# Tuning a helical minibinder against UPF0235 protein DEP26_05345

An isoleucine on one of the target's strands sits at the heart of this site, touched by side chains from two binder helices. The target is UPF0235 protein DEP26_05345 from the Parcubacteria group, and the minibinder has 94 residues. Every structure and every effect of a substitution described here comes from prediction rather than measurement.

Target sequence: MILTLFVKPNARENAILEWVDKDTLKVSVKATPEKGKANKELIQFLSNEWNIPKSAIVITRGITAKIKQLTISNEYQKQLKQKHPS

Starting binder: MSELQILKRIVRMLMNIAEAMIEYIEELEEDDDDHHHRIQELKEEVEFLKSILQRAERRMQTGGGSNLETYREMIFDAFEDLFEIFLEAAEINQ

Here is the predicted structure of the unmutated complex.
């Protein structure tokens, strides 16, 4: 499962701000835009939000960028579809 | 000219910039074996951003002006990310 994220750093809270469409979302993170901190916080937040292990979430594009591509392990795909309107 | 029309023009300009950046990065591949892996990654990042710009363009054509704030954010983020890739490619070229 492949997702596109528009990440907003330096936010007041970690949140899914909007599902732009079925595979694109805007997410806020509290961390500064420093490379390792924002990514680690993002993965932890989504792992908790979707109730999936951190290892199921891989940033495949845009590791140092605001626009990121995430790959989610296919075994959790149905679980994620229940979390966002299709 | 409406803001939607201006944003469409900006997207087309950014896609042209992305294409020029791919050509620049491909020239580095020919000349720099020591950085081959990283140069390939930069090329793939530009291709990804080009696909994001294409997606924004399609949304503007089908959705019209109903989501201008979303289009502004997509375009701005893509521009910032493209510029950072250019800076990294230029550093390797030194």
């Amino acid at each position: 499962m492949i997702l596109t994220l528009f990440v907003k750093p330096n936010a007041r809270e970690n949140a899914i701000l909007e599902w732009v469409d079925k595979d694109t979302l805007k997410v806020s993170v509290k961390a500064t835009p420093e490379k390792g901190k924002a990514n680690k916080e993002l993965i932890q937040f989504l792992s908790n939000e979707w109730n999936i292990p951190k290892s199921a979430i891989v940033i495949t594009r845009g590791i140092t960028a605001k626009i990121k591509q995430l790959t989610i392990s296919n075994e959790y795909q149905k679980q994620l579809k229940q979390k966002h309107p299709s | 000219m409406s803001e939607l029309q201006i944003l469409k023009r900006i997207v087309r300009m950014l896609m042209n910039i992305a294409e020029a950046m791919i050509e620049y990065i491909e020239e580095l591949e020919e000349d720099d074996d020591d950085h081959h892996h990283r140069i390939q990654e930069l090329k793939e990042e530009v291709e990804f951003l080009k696909s994001i710009l294409q997606r924004a363009e399609r949304r503007m054509q089908t959705g019209g002006g109903s989501n201008l704030e979303t289009y502004r954010e997509m375009i701005f983020d893509a521009f910032e990310d493209l510029f950072e890739i250019f800076l990294e490619a230029a550093e390797i070229n030194q």

That isoleucine is target I67. Binder F48, L49 and I52 meet it from helix 2, while on helix 3, D77 lies against it and D81 hydrogen bonds to its backbone. Binder M74 and D77 cover target F6. Around this patch, binder E44, R59, E73 and E80 form salt bridges with target R61, D21, K26 and K66, respectively.

All substitutions are in the binder. Each variant is built from and compared with the parent sequence, meaning the best design so far.

## L49N, E73V and D77G

With L49N, E73V and D77G, predicted affinity is much lower, and no reliable binding mode emerges. Binder L49 and D77 both lean on target I67 in the parent sequence, and E73 pairs with target K26, so lost packing and lost charge are both plausible causes.

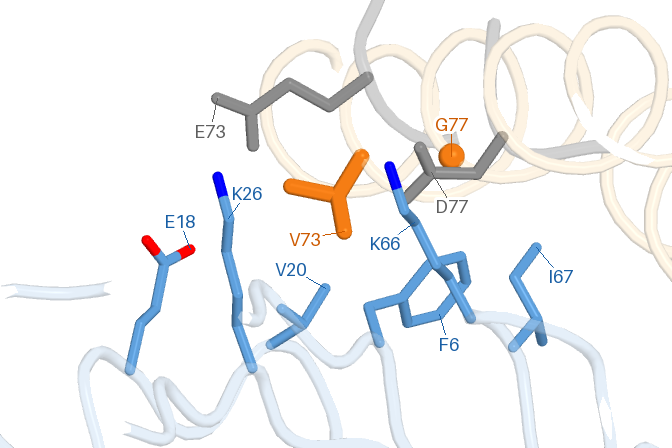
D77G and E73V near target F6, K26 and I67, with old side chains gray, new ones orange and target residues blue. These views use one predicted model apiece and draw its polar contacts as dashes; only those that persist from model to model count as bonds in the text.

## E45R and E73Q

The E45R, E73Q variant ranks far lower and cannot be placed with confidence. Arginine puts a positive charge where binder E45 meets target R61, which may cause repulsion, while glutamine cannot keep the salt bridge to target K26.

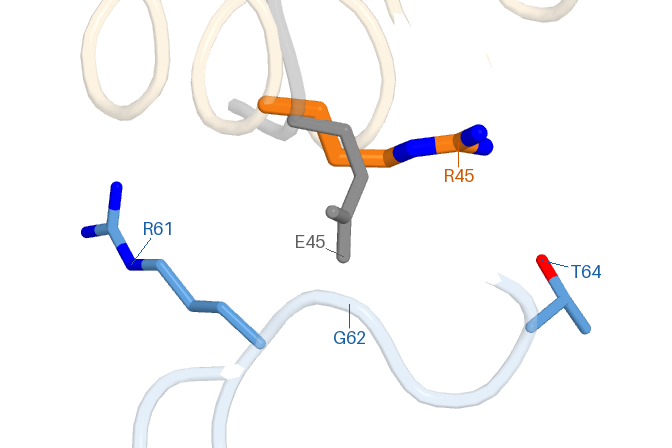
E45R beside target R61, G62 and T64.

## E45L, E73N and E80G

Together, E45L, E73N and E80G are predicted to impair binding severely. The pose becomes uncertain, perhaps because the acidic partners of target R61, K26 and K66 all disappear at once.

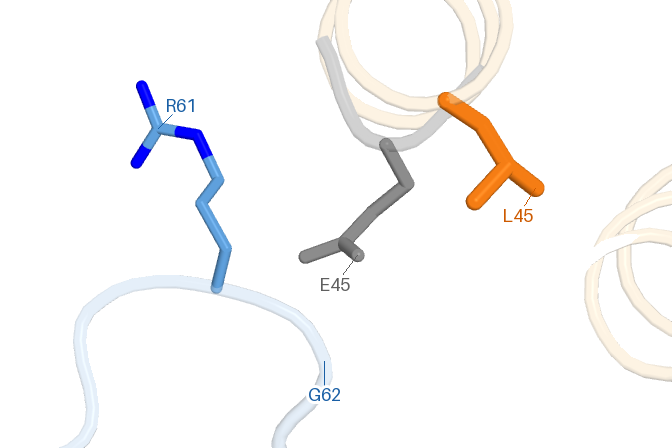
E45L near target R61 and G62, with the variant overlaid on the earlier design's pose.

## L49Q and D77L

L49Q with D77L ranks lower. Beside target I67, one hydrophobic side chain turns polar and one acid turns hydrophobic. The new leucine apparently does not compensate, though the docking is too uncertain to show why.

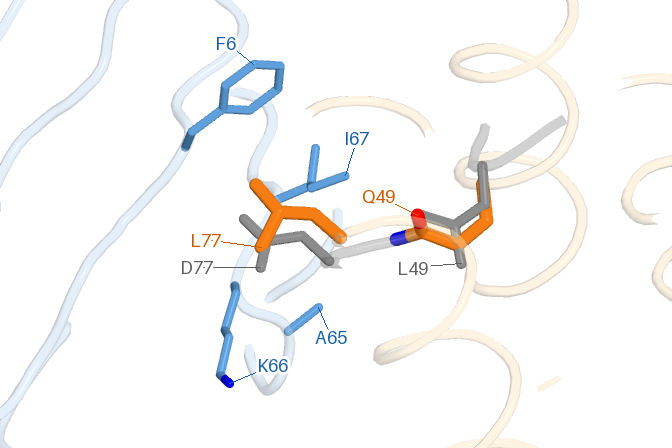
D77L and L49Q around target F6, K66 and I67.

## L49A and E80K

L49A plus E80K lowers predicted affinity sharply and leaves the binder without a settled position. Alanine probably falls short of target I67, and lysine puts a like charge opposite target K66.

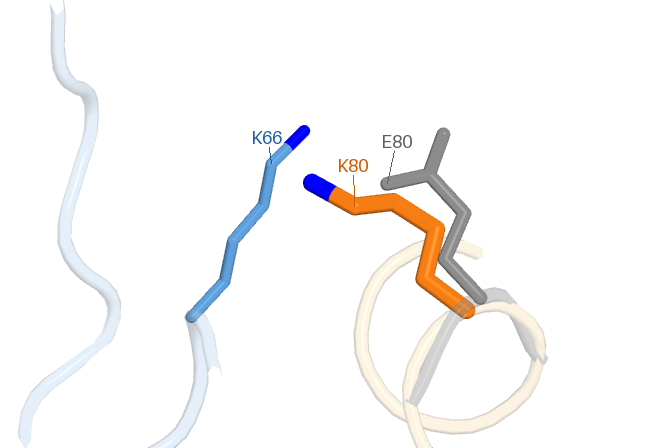
E80K and target K66, with the variant superimposed on the earlier design's pose.

## R55M and E73F

Combining R55M and E73F gives a far lower rank. Neither hydrophobic side chain can reproduce the original polar contacts, namely hydrogen bonds to target T4 and T24 and the salt bridge to target K26. That may be why no dependable pose appears.

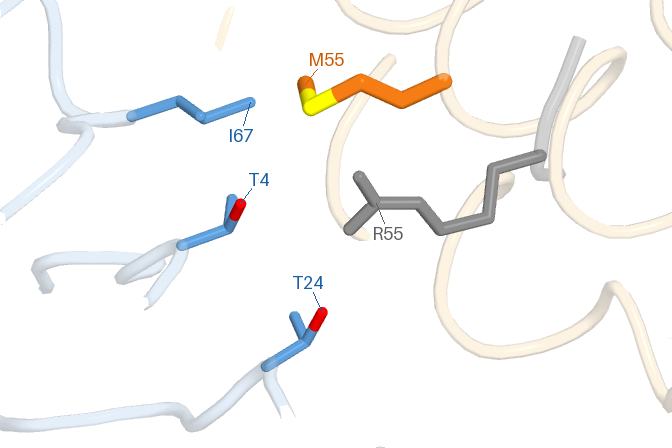
R55M near target T4, T24 and I67.

## E45W, R55D and E73K

E45W, R55D and E73K are predicted to impair binding greatly. The geometry is unresolved, but bulk beside target G62, an acid replacing the donor to target T4, and lysine facing target K26 could each contribute.

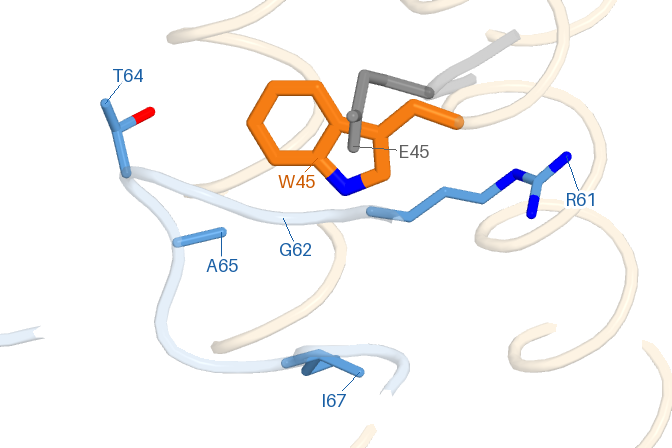
E45W among target R61, G62, A65 and I67.

## E44G and E80D

With E44G and E80D, predicted affinity is higher, and both enter the parent sequence. Glycine gives up the helix 2 salt bridge to target R61, while the shorter acid on helix 3 keeps its bridge to target K66. Aspartate has less flexibility to lose on binding, but the contacts alone don't explain the gain.

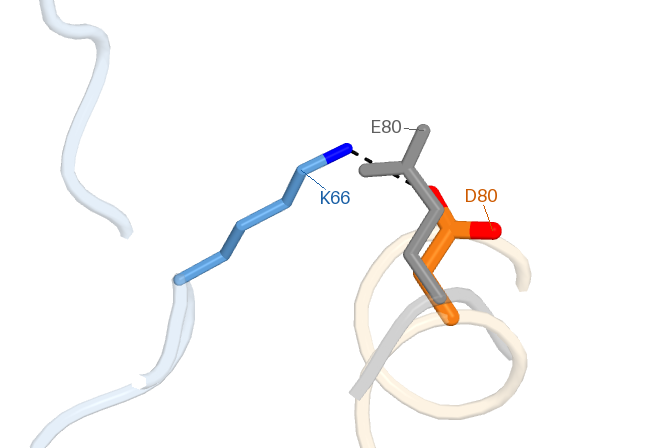
E80D opposite target K66.

## E45D and T70R

The E45D, T70R variant ranks lower. Binder D45 keeps the hydrogen bond to the backbone of target G62 but stops resting against target R61. On helix 3, R70 retains contact with target V20 and adds a salt bridge to target E18. Binder I52 also leaves target I67, so lost packing may outweigh the new charge pair.

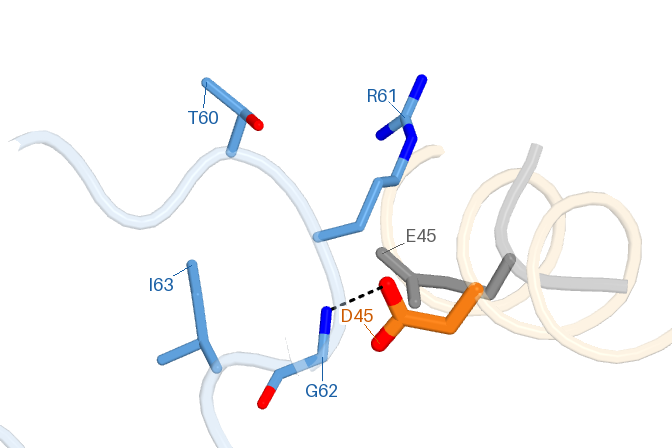
E45D alongside target R61, G62 and I63.

## L49A, D77N and D81G

L49A, D77N and D81G bring predicted affinity far down. Binder A49 no longer reaches target I67. Binder N77 still does, but loses the aspartate's packing on target F6 and K66 and its bridge to target K8. Glycine removes the hydrogen bonds to the backbone of target K66 and I67, and binder D80 loses its salt bridge too, suggesting that much of helix 3 loosens.

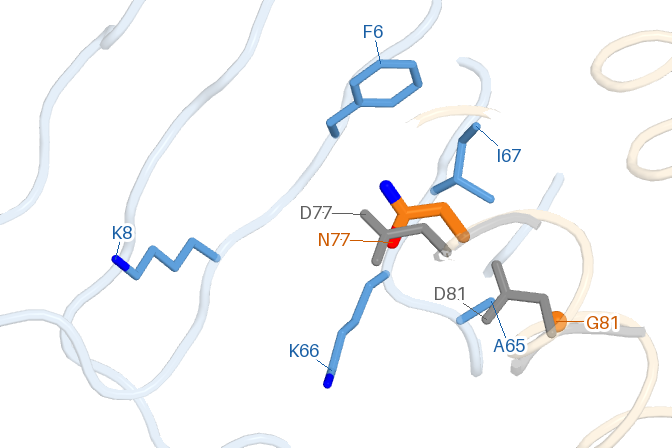
D77N and D81G facing target F6, K8, K66 and I67.

## F48L and R55L

F48L with R55L ranks much lower, with no trustworthy pose. In the parent sequence, the binder's F48 ring spans target R61, I67, K68 and Q69. Leucine probably covers less of that surface, and at binder position 55 it cannot hydrogen bond to target T4 or T24.

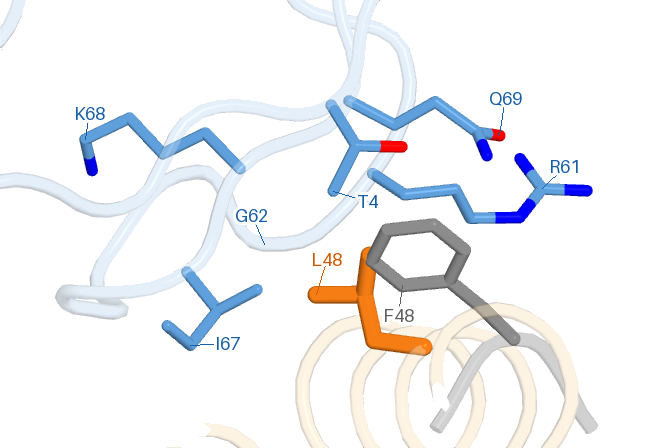
F48L against target R61, I67, K68 and Q69.

## F48W, E73P and D77E

F48W, E73P and D77E are predicted to impair binding heavily, and the binder's placement becomes doubtful. Tryptophan and glutamate may crowd the surface around target I67, while proline removes the partner of target K26 and may distort helix 3.

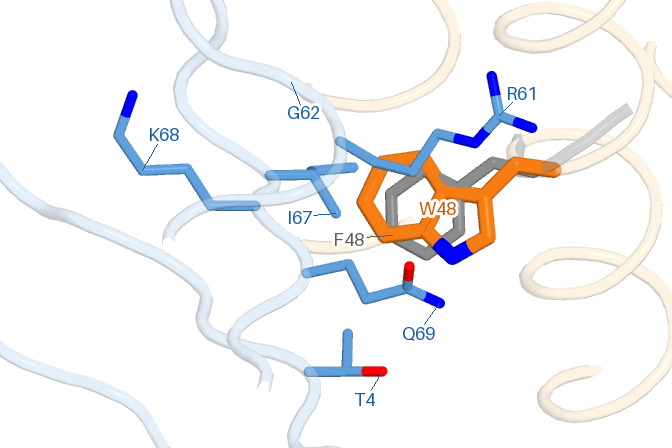
F48W near target T4, R61, I67 and Q69.

## E45D, I52V and M74Q

The variant carrying E45D, I52V and M74Q ranks higher and becomes the parent sequence. Binder D45 trades its earlier contacts for a salt bridge to target R61, V52 touches target F6 as well as I67, and Q74 stays on target F6. Elsewhere, binder E41 gains a backbone hydrogen bond with target R61, F48 reaches target T4, and R59 meets target V20. The shorter side chains may let helix 2 settle differently, although no single substitution can take the credit.

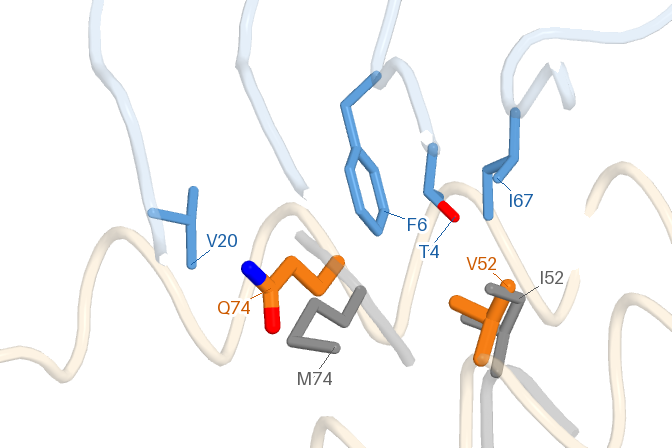
I52V and M74Q around target F6, V20 and I67.

## R55A and R59G

Predicted affinity is lower with R55A and R59G. The arginines bridge to target D23 and D21 and also contact target T4 and V20, whereas their small replacements make no lasting contact. The recent gains at binder E41, D45 and F48 vanish too, which suggests that this end of helix 2 helps position the rest.

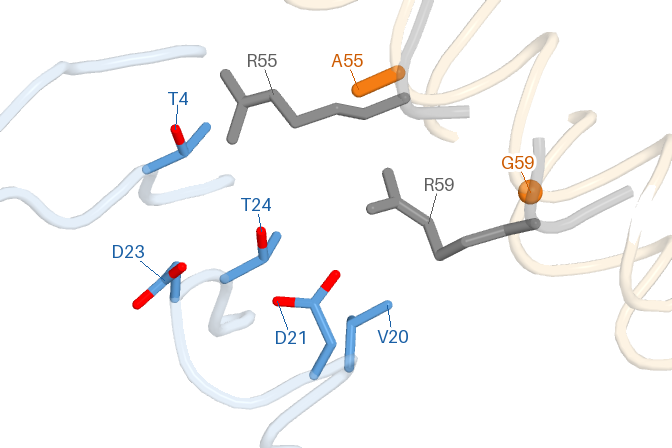
R59G and R55A across from target T4, D21 and D23.

## Q40I and T70I

Q40I plus T70I ranks lower. Binder position 40 loses a glancing contact with target R61, and position 70 only grazes target E18 either way. Such small differences don't account for the result.

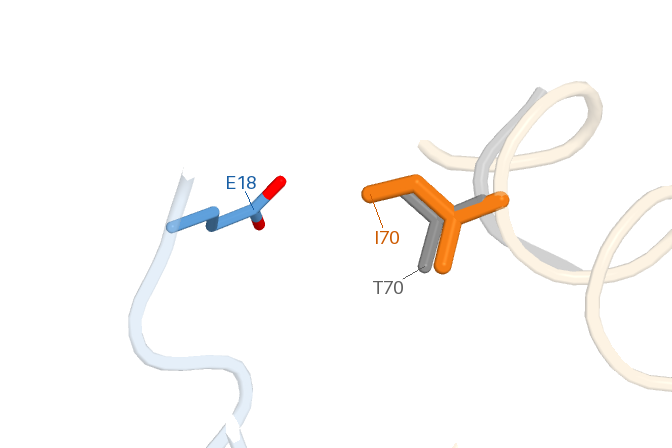
T70I near target E18.

## R55K and T70R

R55K and T70R are predicted to improve binding, and both carry forward. Binder K55 drops the hydrogen bond to target T4 but keeps the bridge to target D23, while R70 pairs with target E18 and lies against target V20. Binder R59 gains a hydrogen bond to target T24 as E41 loses its own to target R61. Better charge matching may help, but T70R also appears in a lower-ranked variant with E45D, so any benefit seems to depend on context.

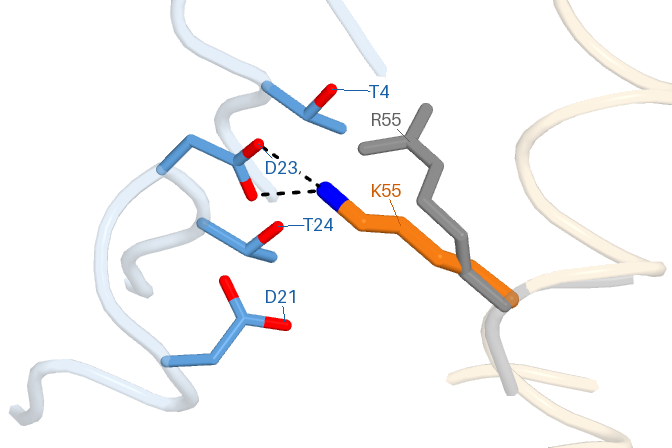
R55K beside target T4, D21, D23 and T24.

## E41D, D45G and D81E

With E41D, D45G and D81E, the design ranks far lower and has no convincing pose. Binder E41 only brushes target R61, so the other substitutions are likelier causes. Glycine removes the acid holding target R61 and G62, and the longer glutamate may fit the backbone of target K66 and I67 poorly.

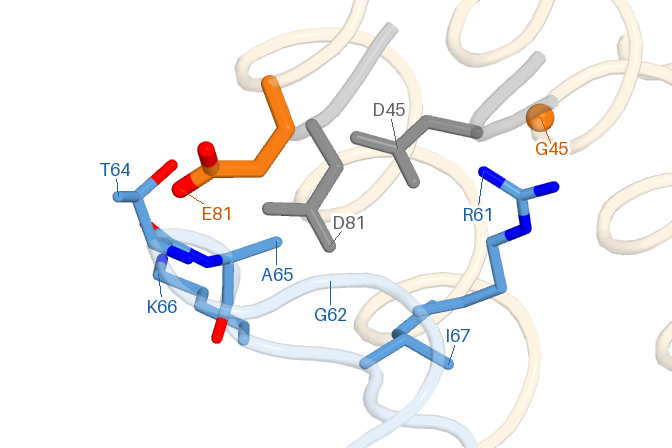
D81E and D45G near target R61, G62, K66 and I67, with the variant laid over the earlier design's pose.

## I6F and N93D

I6F and N93D leave predicted affinity essentially unchanged, so the parent sequence stays. These positions, on helices 1 and 3, make no consistent contact with the target before or after substitution.

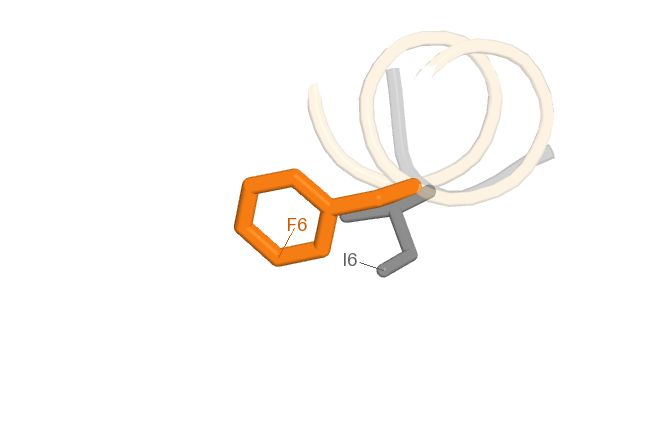
I6F, with no target residue close enough to draw.

## The resulting design

The best design is the R55K, T70R variant, which also inherits E44G, E80D, E45D, I52V and M74Q. It ranks far higher than the start, and its interface is predicted with confidence.

Final binder: MSELQILKRIVRMLMNIAEAMIEYIEELEEDDDDHHHRIQELKGDVEFLKSVLQKAERRMQTGGGSNLERYREQIFDAFDDLFEIFLEAAEINQ

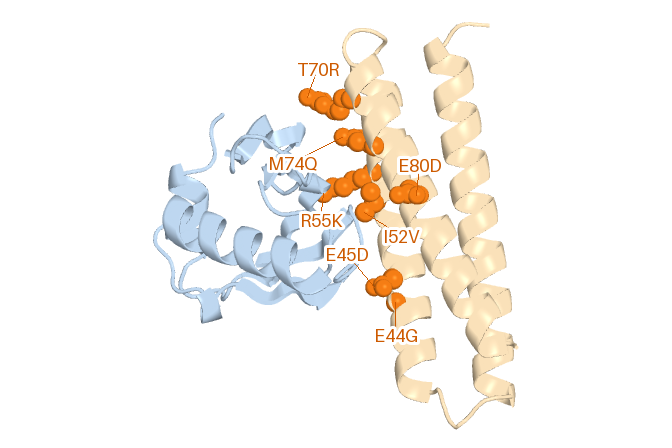
The whole final complex, with the target pale blue, the binder pale orange and side chains that differ from the start as orange spheres.

## What this target wants from a binder

The predictions favor a hydrophobic center on target I67, made of phenylalanine at binder position 48, leucine at 49 and a branched side chain such as valine at 52. Target F6 accepts contact from polar residues, here binder Q74 and D77.

Short acids suit the target's basic residues and exposed backbone. Binder D45 meets target R61 and G62, D77 meets target K8, D80 meets target K66, and D81 accepts backbone hydrogen bonds from target K66 and I67. Binder E73 pairs with target K26, and every variant replacing it ranks far lower. The target's acidic residues call for positive charge, with binder K55, R59 and R70 facing target D23, D21 and E18, respectively. The salt bridge from binder position 44 appears dispensable.

Because the substitutions come in groups, these individual preferences are inferences. Taken together, the predictions argue against resizing binder F48, making L49 small or polar, neutralizing or reversing the retained interface charges, and putting proline in the middle of helix 3.